# Antibody Fv design against a Bdellovibrio BON domain-containing protein

Target, a BON domain-containing protein from Bdellovibrio: MIKRLIIIFSLTLSSVGFAKTAEDQGRNARDTELTRSIREQIVADQNLSMRAKNITIISKNGLVTLKGAVATNQEQSRVEEIAKKSSGTKSVVNQTEVSTNY

Starting Fv: VH: EVQLVESGPALVKPTQTLTLTCSFSGFSLSAGGTIESWIRQPPGKALEWLALIMEIDGLYYITYSSSLKTRLTISKDTSKSQVVLTMTNMDPVDTATYYCARIYYDPGEYVYPFQLWGRGTLVTVSS VL: QPVLTQPPSASGTPGQRVTISCSGSSSDVDVDIDSWYQQVPGTAPKLLIYGKNKRPSGVPDRFSGSKSATSASLAISGLQSEDEADYYCAALDEGLGNKVVFGGGTKLTVL

Computed backbone of the complex, before any changes:
């Protein structure tokens, strides 16, 4: 299992009216740089847990999706804040979950 | 199968800088992520964690023991399959066996056990 | 930085059950004790238990662990002479900058 950015092209997107199916990381320079910038800020944050530093970050046309586990509700808010404040972000979908080791 | 081998000087004089290298031998990456770490053990005493380094999307995240952080630097060169620890201003109390260890992430539980250890290398600090 | 306290020694006779405790000190109550190591003198430590009570391949099921919010326990049932070793607990303190701490170790003697 790999906890790095996962680029999934296997979309469930279909021509049959799905509002939202799956999200792929954009391969253009803007999307790639946005994902890198968010990752760099998360990694540099000394108050974020190791699991939070390994969340999946997907950027496409300014839509940032966050997936994976974080240790606390505070971390969940913090990674969203980092993504929202990053240059080029138009909106954030936070799909992270709070996970504990008990 | 992967093995970790520590290398470096067996004898260091006080005030010198210690450089230790952890080399990975063998092939195969686990399916998850990995973290490399250094731990030391003075003769007859407890294990003491020193530092760890984690690679995330080509970036390195590093943490150090709070008491030793001003003396320690850890780095990783993936192309050489090596992790290097430097420790400045060595003192006789730093005499210890130094271990390289690797954490493999536990899928689904987010725990960080040291699953793989090198054999250790004894470093003696003496005039 | 949290301290993990273990009894300095423990003992038992072959066939007995022995328990080794590990407790976190202090104000930073979210220290997650998540692993145990066995060290036979002169050798590198070896992972025994991780997570709640998982054993790596090759570790006998007579080794087991349990934990609560601030403490953990290693149990060895059916004690054997080869279990004579030093035992260490460890935790990753994600709340205080992702630092690892080991307990002080417990020397187990098999009588």
């Amino acid at each position: 299992m790999i906890k790095r950015l996962i680029i999934i092209f296997s979309l469930t997107l279909s021509s049959v009216g799905f509002a939202k199916t799956a999200e792929d990381q954009g391969r253009n320079a803007r999307d790639t740089e946005l994902t890198r910038s968010i990752r760099e800020q998360i990694v540099a944050d000394q108050n974020l847990s190791m699991r939070a530093k390994n969340i999946t970050i997907i950027s496409k046309n300014g839509l940032v999706t966050l997936k994976g586990a974080v240790a606390t509700n505070q971390e969940q808010s913090r990674v969203e804040e980092i993504a929202k404040k990053s240059s080029g972000t138009k909106s954030v979908v936070n799909q992270t979950e709070v996970s504990t080791n008990y | 199968e992967v093995q970790l081998v520590e290398s470096g000087p067996a004898l260091v004089k006080p005030t010198q800088t210690l450089t230790l290298t952890c080399s990975f031998s063998g092939f195969s990456l686990s399916a998850g992520g990995t973290i490399e770490s250094w731990i030391r053990q003075p003769p007859g005493k407890a294990l003491e964690w020193l530092a760890l380094i984690m690679e995330i999307d080509g970036l390195y995240y590093i943490t150090y023991s709070s008491s030793l952080k001003t003396r320690l630097t850890i780095s990783k060169d993936t192309s050489k399959s090596q992790v290097v620890l430097t420790m400045t201003n060595m003192d006789p109390v730093d005499t210890a066996t130094y271990y390289c260890a690797r954490i493999y992430y536990d899928p689904g539980e987010y725990v960080y056990p040291f699953q793989l250890w090198g054999r250790g290398t004894l470093v003696t600090v003496s005039s | 930085q949290p301290v993990l306290t273990q009894p300095p020694s423990a003992s038992g006779t072959p066939g007995q059950r022995v328990t080794i405790s590990c407790s976190g000190s202090s104000s930073d109550v979210d220290v997650d004790i998540d692993s145990w190591y066995q060290q036979v003198p002169g050798t590198a430590p070896k992972l025994l238990i991780y997570g709640k009570n998982k054993r790596p391949s090759g570790v006998p099921d007579r080794f087991s662990g349990s934990k609560s919010a601030t403490s953990a326990s290693l149990a060895i049932s059916g004690l054997q002479s080869e279990d004579e070793a030093d035992y260490y607990c460890a935790a990753l303190d994600e709340g205080l900058g992702n630092k690892v701490v080991f307990g002080g170790g417990t020397k187990l003697t098999v009588l």

All structures and binding outcomes here are computed predictions, not measurements.

## CDR-H2 and CDR-H3

The H:Y112S mutant is predicted to bind less well than the baseline, the best design so far and at this point the starting Fv. (H: and L: mark the binder's heavy and light chains, unprefixed residues are the target's, and each chain is numbered sequentially.) In CDR-H3, H:Y112 packs against M50 and hydrogen-bonds to the R51 backbone. Serine, probably too short to reach, makes no lasting contact. The pose shifts, and contacts with V43 and N101 are lost too.

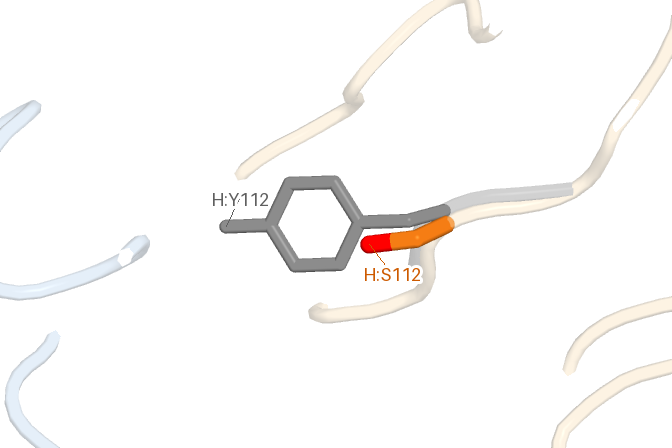
H:Y112S with the old binder laid onto the new pose, the old side chain gray and the new one orange; target residues, blue in close-ups, are too distant to be drawn here. The close-ups each come from a single predicted structure, whose polar contacts are dashed; the text goes by what most predictions agree on, which may be fewer bonds.

H:Y61R is expected to make the binder far weaker than the baseline. The CDR-H2 tyrosine rests against V43 and K53, whereas the arginine mutant has no reliable pose. A positive charge plausibly suits neither the nonpolar valine nor the like-charged lysine.

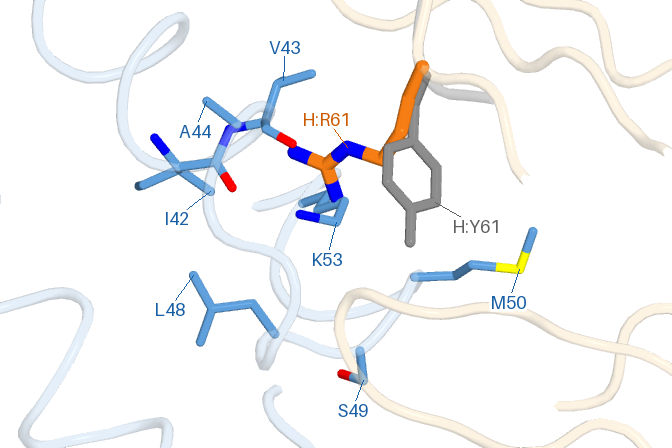
H:Y61R laid onto the earlier design's pose, with target residues including V43, M50 and K53.

With H:E109D, the modelled binder is about as tight as the baseline. Glutamate and aspartate both only graze N101 from CDR-H3. The pose moves, but shortening this peripheral acid seems to matter little, and the baseline stands.

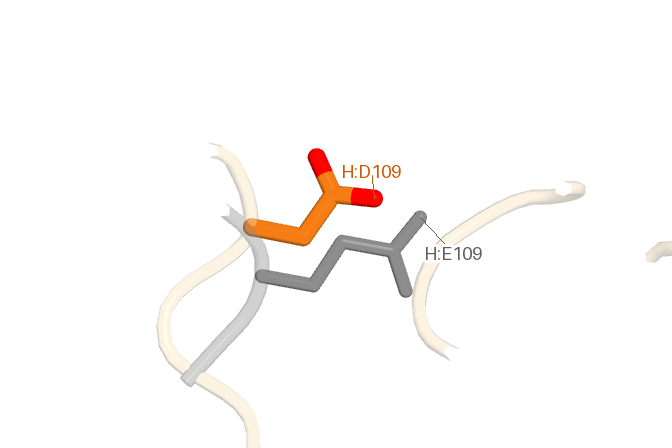
H:E109D, with no target residue near enough to be drawn.

If H:L52Y/H:Y61I/H:G108N is introduced, predicted binding weakens. In CDR-H2, H:Y52 touches M50 as the leucine does, and H:I61 keeps V43 and K53 while adding M50. Position H:108 in CDR-H3 has no stable contact either way. The shifted pose even gains a hydrogen bond from H:Y110 to the A69 backbone, so the contacts do not explain the loss, and no single mutation can be blamed.

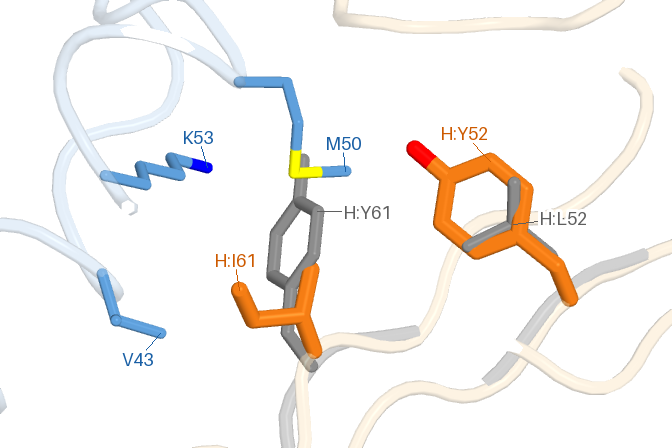
H:Y61I and H:L52Y near V43, M50 and K53, with the old binder laid onto the new pose.

## Around N54, N101 and Y102

L:D32A is predicted to enhance affinity over the baseline. The CDR-L1 aspartate hydrogen-bonds to N101 and packs against it, while alanine keeps only the packing. The binder repositions: H:Y110 gains a hydrogen bond to S99, framework residue L:K67 gains one to the N101 backbone, and H:Y112 meets R51, although H:I35 leaves M50. The smaller, neutral side chain may let the Fv settle more favorably against the target's terminal loop. This mutant becomes the baseline.

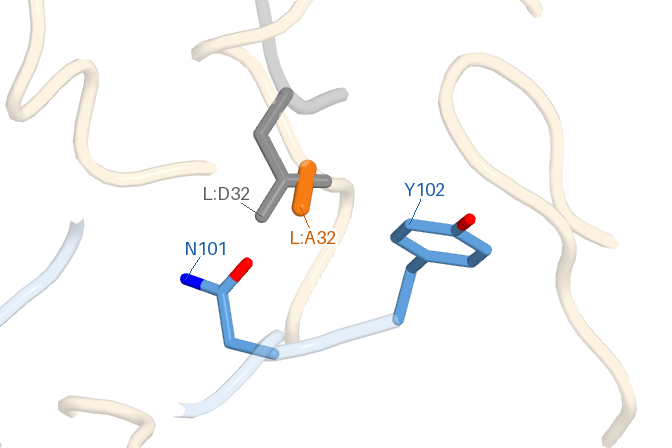
L:D32A beside N101 and Y102.

In predicted binding, the H:G33L mutant improves on that baseline. Glycine in CDR-H1 hardly reaches N54, but leucine packs against it, probably filling open space at the interface edge. H:I35 regains M50 and H:M54 picks up K53, while H:Y112 loses its packing on R51. The baseline now carries L:D32A/H:G33L.

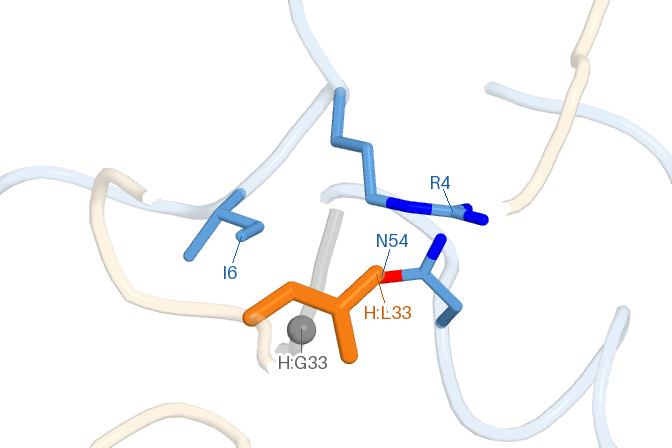
H:G33L with R4, I6 and N54.

The H:Y105R mutant's computed binding falls far short of the baseline's. This CDR-H3 tyrosine, hydrogen-bonded to N54 in the starting Fv, now only brushes R51, N54 and A69. Arginine brushes just N54, and H:Y110 loses N101. Such small contact changes hardly account for the drop. Repulsion from R51, or loss of a ring that supports the loop, may contribute.

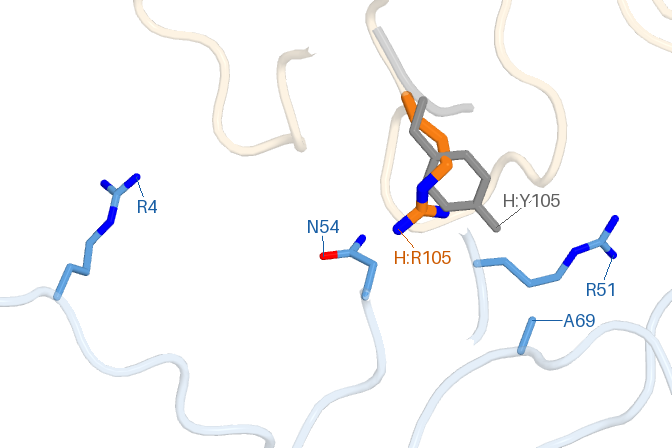
H:Y105R with R4, R51, N54 and A69.

L:K52M is expected to leave the binder much weaker than the baseline. The CDR-L2 lysine lies against Y102 and hydrogen-bonds to its backbone, and with methionine the complex cannot be placed with confidence. Methionine is similar in length but lacks the charged amine, suggesting that the polar interaction matters in this baseline.

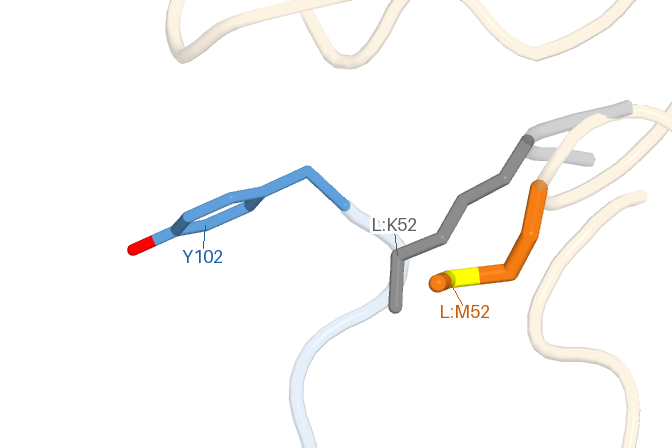
L:K52M laid onto the earlier design's pose, next to Y102.

## CDR-L3 and the surroundings of R51

With L:E94Q, the model gives a far looser binder than the baseline. The CDR-L3 glutamate packs against S49 and R51, hydrogen-bonds to the R51 backbone and forms a salt bridge with its side chain. Glutamine keeps the packing but neither polar interaction. H:Y61 also loses V43, and H:V111 replaces H:Y110 against N101. Since the two side chains are nearly the same shape, the negative charge is the likely requirement.

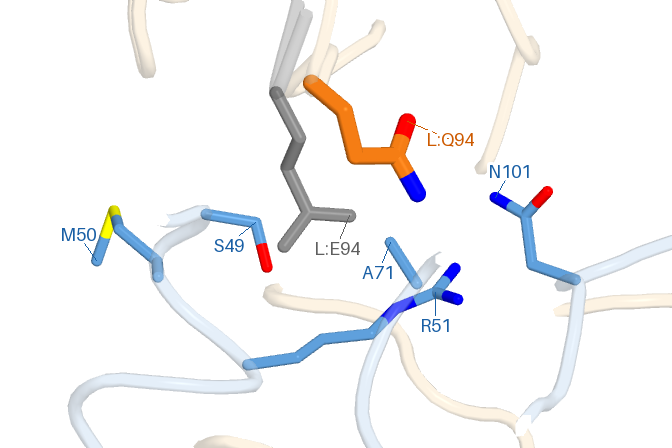
L:E94Q with target residues including S49, M50 and R51.

If H:I35V/H:Y110K/L:G95L is introduced, predicted binding stays about the same. In CDR-H1, H:V35 still meets M50. In CDR-H3, H:K110 keeps A69 and S99, gives up R51 and N101, and forms a salt bridge with E97. In CDR-L3, L:L95 comes into faint contact with A71 and T72. As the pose shifts, H:Y112 trades its hydrogen bond to R51 for packing, and H:Y61 leaves V43. Gains and losses may cancel, and the baseline is kept.

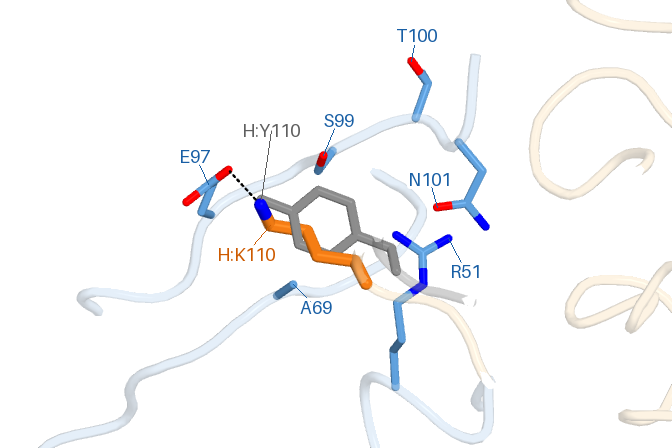
H:Y110K with target residues including R51, A69, E97 and S99.

H:L59S/H:Y60A/L:E94T is predicted to reduce affinity sharply from the baseline. In CDR-H2, H:L59 packs against R39 and E40, whereas serine meets only V43, and H:60 skims V43 before and after. L:T94 scarcely reaches S49 and R51, so the salt bridge is gone. The displaced binder also loses the H:I35 contact with M50, the H:Y110 contact with N101 and the H:Y112 hydrogen bond. Weakening several sites at once probably explains the drop, though this mutant alone cannot apportion it.

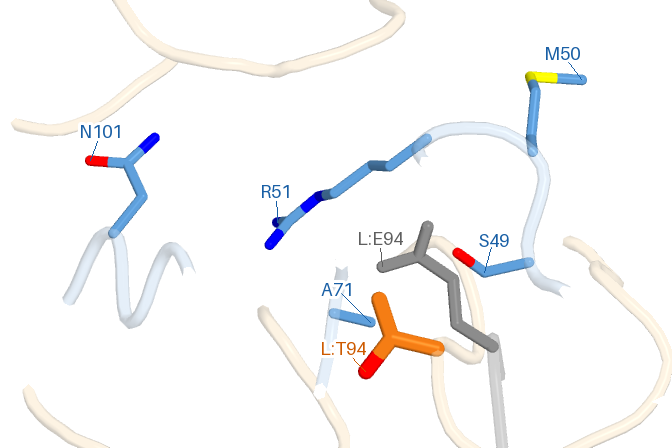
L:E94T, from the triple mutant, with target residues including S49, M50 and R51.

## The helical face and neighboring loops

In predicted binding, the H:Y61F mutant is essentially unchanged from the baseline. Phenylalanine retains the tyrosine's packing on M50 and K53, and H:L59 takes over the V43 contact, while H:L33 slips off N54. The hydroxyl appears dispensable. Together with the arginine and isoleucine mutants, this suggests that an aromatic ring suits the site, although isoleucine is only tested alongside other mutations. The baseline keeps tyrosine.

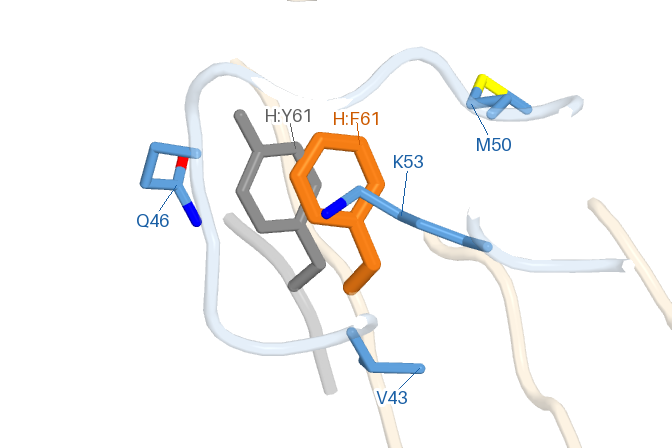
H:Y61F with V43, Q46, M50 and K53.

The H:G32I/H:I56Y/L:L92I mutant's modelled binding is far below the baseline's. H:I32 gives CDR-H1 a new contact with I8. In CDR-H2, H:Y56 keeps R39 and hydrogen-bonds to it but loses the isoleucine's contact with N54. In CDR-L3, L:I92 largely withdraws from M50, which the leucine packs against. The pose changes, breaking the salt bridge between H:D57 and R39. The new contacts apparently cannot make up for these losses, but the individual effects are unresolved.

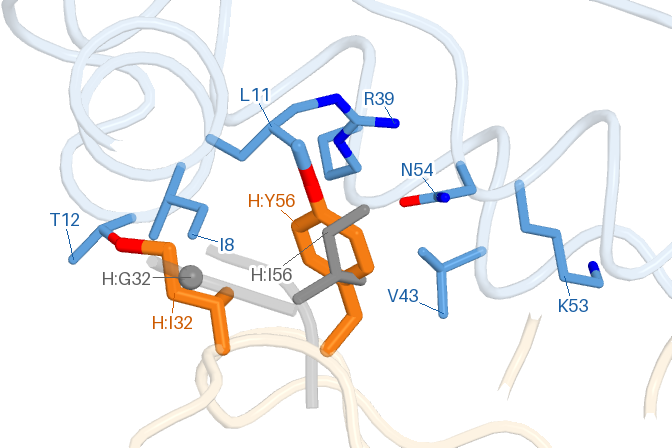
H:I56Y and H:G32I with target residues including I8, R39 and N54.

L:E94T alone is expected to make the binder weaker than the baseline. Short, neutral threonine holds none of the glutamate's contacts with S49 and R51, and the pose shifts, with H:L59 taking over V43 and H:V111 taking over N101. This again points to the acid's importance, though the contacts do not show why glutamine fares worse. The larger drop for H:L59S/H:Y60A/L:E94T implies that its heavy-chain pair adds a cost.

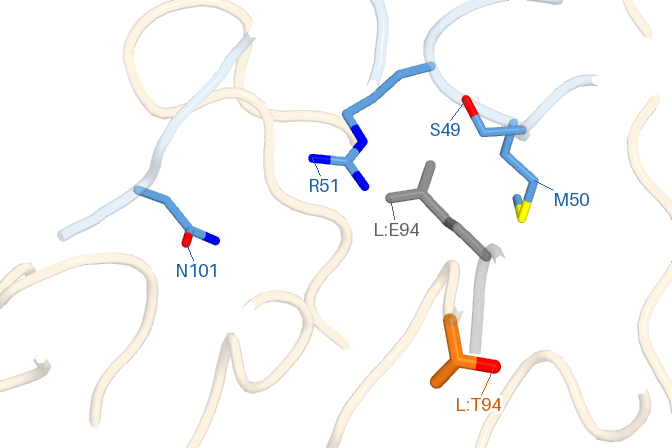
L:E94T as a single mutation, with S49, M50, R51 and N101.

With H:Y110M, the binder is predicted to be about as tight as the baseline. Methionine covers the same R51, A69, S99 and N101 surface as tyrosine, and its backbone hydrogen-bonds to N101. As the lysine-containing triple mutant also holds level, this position seems to accept long side chains without a ring. The mutation is not carried forward.

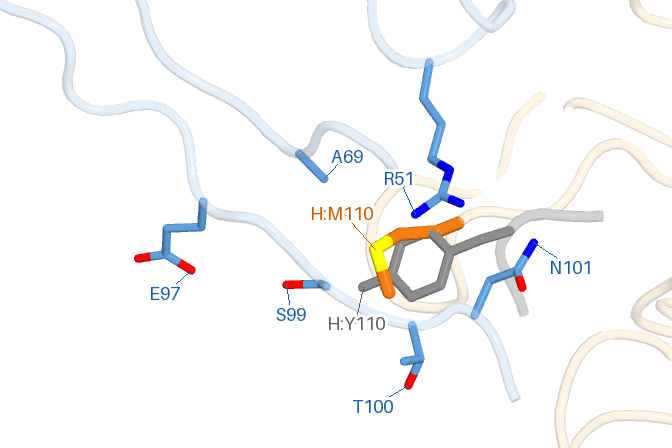
H:Y110M with target residues including R51, A69, S99 and N101.

If H:I35P is introduced, computed binding weakens. Isoleucine packs against M50, but proline makes only glancing contact. Nearby, H:Y61 loses M50, H:M54 loses K53, and H:I56 moves from N54 to K53. Valine keeps the M50 contact in its triple mutant, so proline's constrained backbone may matter more than its smaller size.

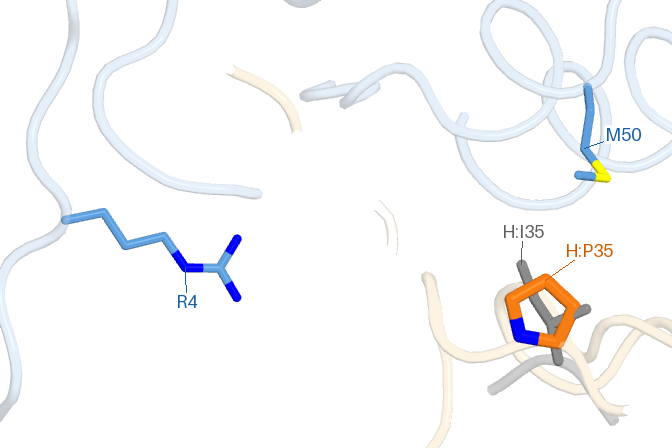
H:I35P with R4 and M50.

H:L59F/H:G108V/L:G95L is predicted to enhance affinity over the baseline. H:F59 extends the leucine's packing on R39 and E40 to R36 and V43, as suits a broad ring lying along a helix. H:V108, like the glycine, has no stable contact, and L:L95 just brushes A71 and T72. L:E94 gains a hydrogen bond to the M50 backbone, while H:L33 leaves N54 and H:Y61 leaves V43. Phenylalanine offers the most visible explanation, but none of these mutations is tested alone. The mutant becomes the baseline.

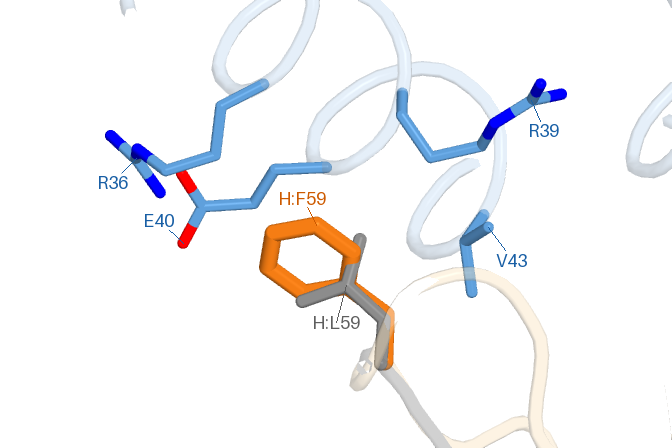
H:L59F with R36, R39, E40 and V43.

## The resulting design

The best design carries H:G33L/H:L59F/H:G108V/L:D32A/L:G95L. It has a confidently modelled interface and is predicted to bind far better than the starting Fv.

Final Fv: VH: EVQLVESGPALVKPTQTLTLTCSFSGFSLSAGLTIESWIRQPPGKALEWLALIMEIDGFYYITYSSSLKTRLTISKDTSKSQVVLTMTNMDPVDTATYYCARIYYDPVEYVYPFQLWGRGTLVTVSS VL: QPVLTQPPSASGTPGQRVTISCSGSSSDVDVAIDSWYQQVPGTAPKLLIYGKNKRPSGVPDRFSGSKSATSASLAISGLQSEDEADYYCAALDELLGNKVVFGGGTKLTVL

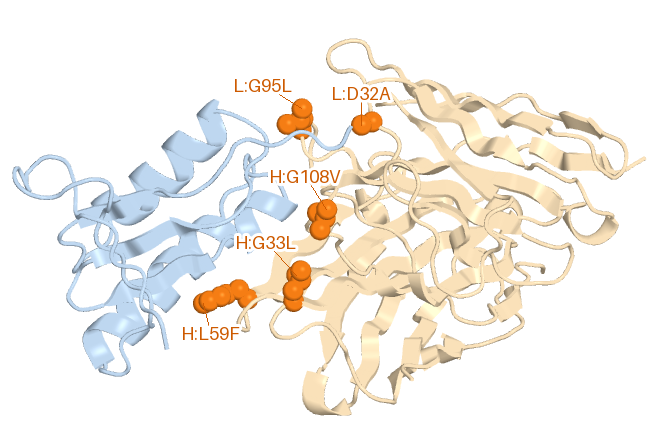
The whole final complex, with the target pale blue, the binder pale orange and side chains that differ from the start as orange spheres.

## What the target wants

The predictions favor a hydrophobic enclosure for M50, built from H:I35, H:L52, H:M54, H:Y61, H:Y112 and L:L92. Tyrosine or phenylalanine serves at H:61, while tyrosine at H:112 also bonds to the R51 backbone. Beside this cluster, they favor glutamate at L:94 to pair with R51, with L:N98 hydrogen-bonding to the backbone of L48 and M50.

Along the R36 to V43 helix, the favored design pairs H:D57 with R39 and supplies nonpolar bulk through H:I56 and H:F59. Near N101, alanine is preferred to aspartate at L:32, and H:110 accepts tyrosine or methionine. Leucine is preferred to glycine at H:33, and lysine to methionine at L:52, although neither holds a firm target contact in the final model, where L:K67 and L:A69 pack against Y102.

The predictions argue against neutralizing L:E94, shrinking H:Y112, putting proline at H:35, or placing arginine at H:61 or H:105, near the target's basic K53 and R51. They also warn against choosing by new hydrogen bonds alone, since mutants that gain one can still have weaker predicted binding, and one that gives up its own bond to N101 is predicted to improve.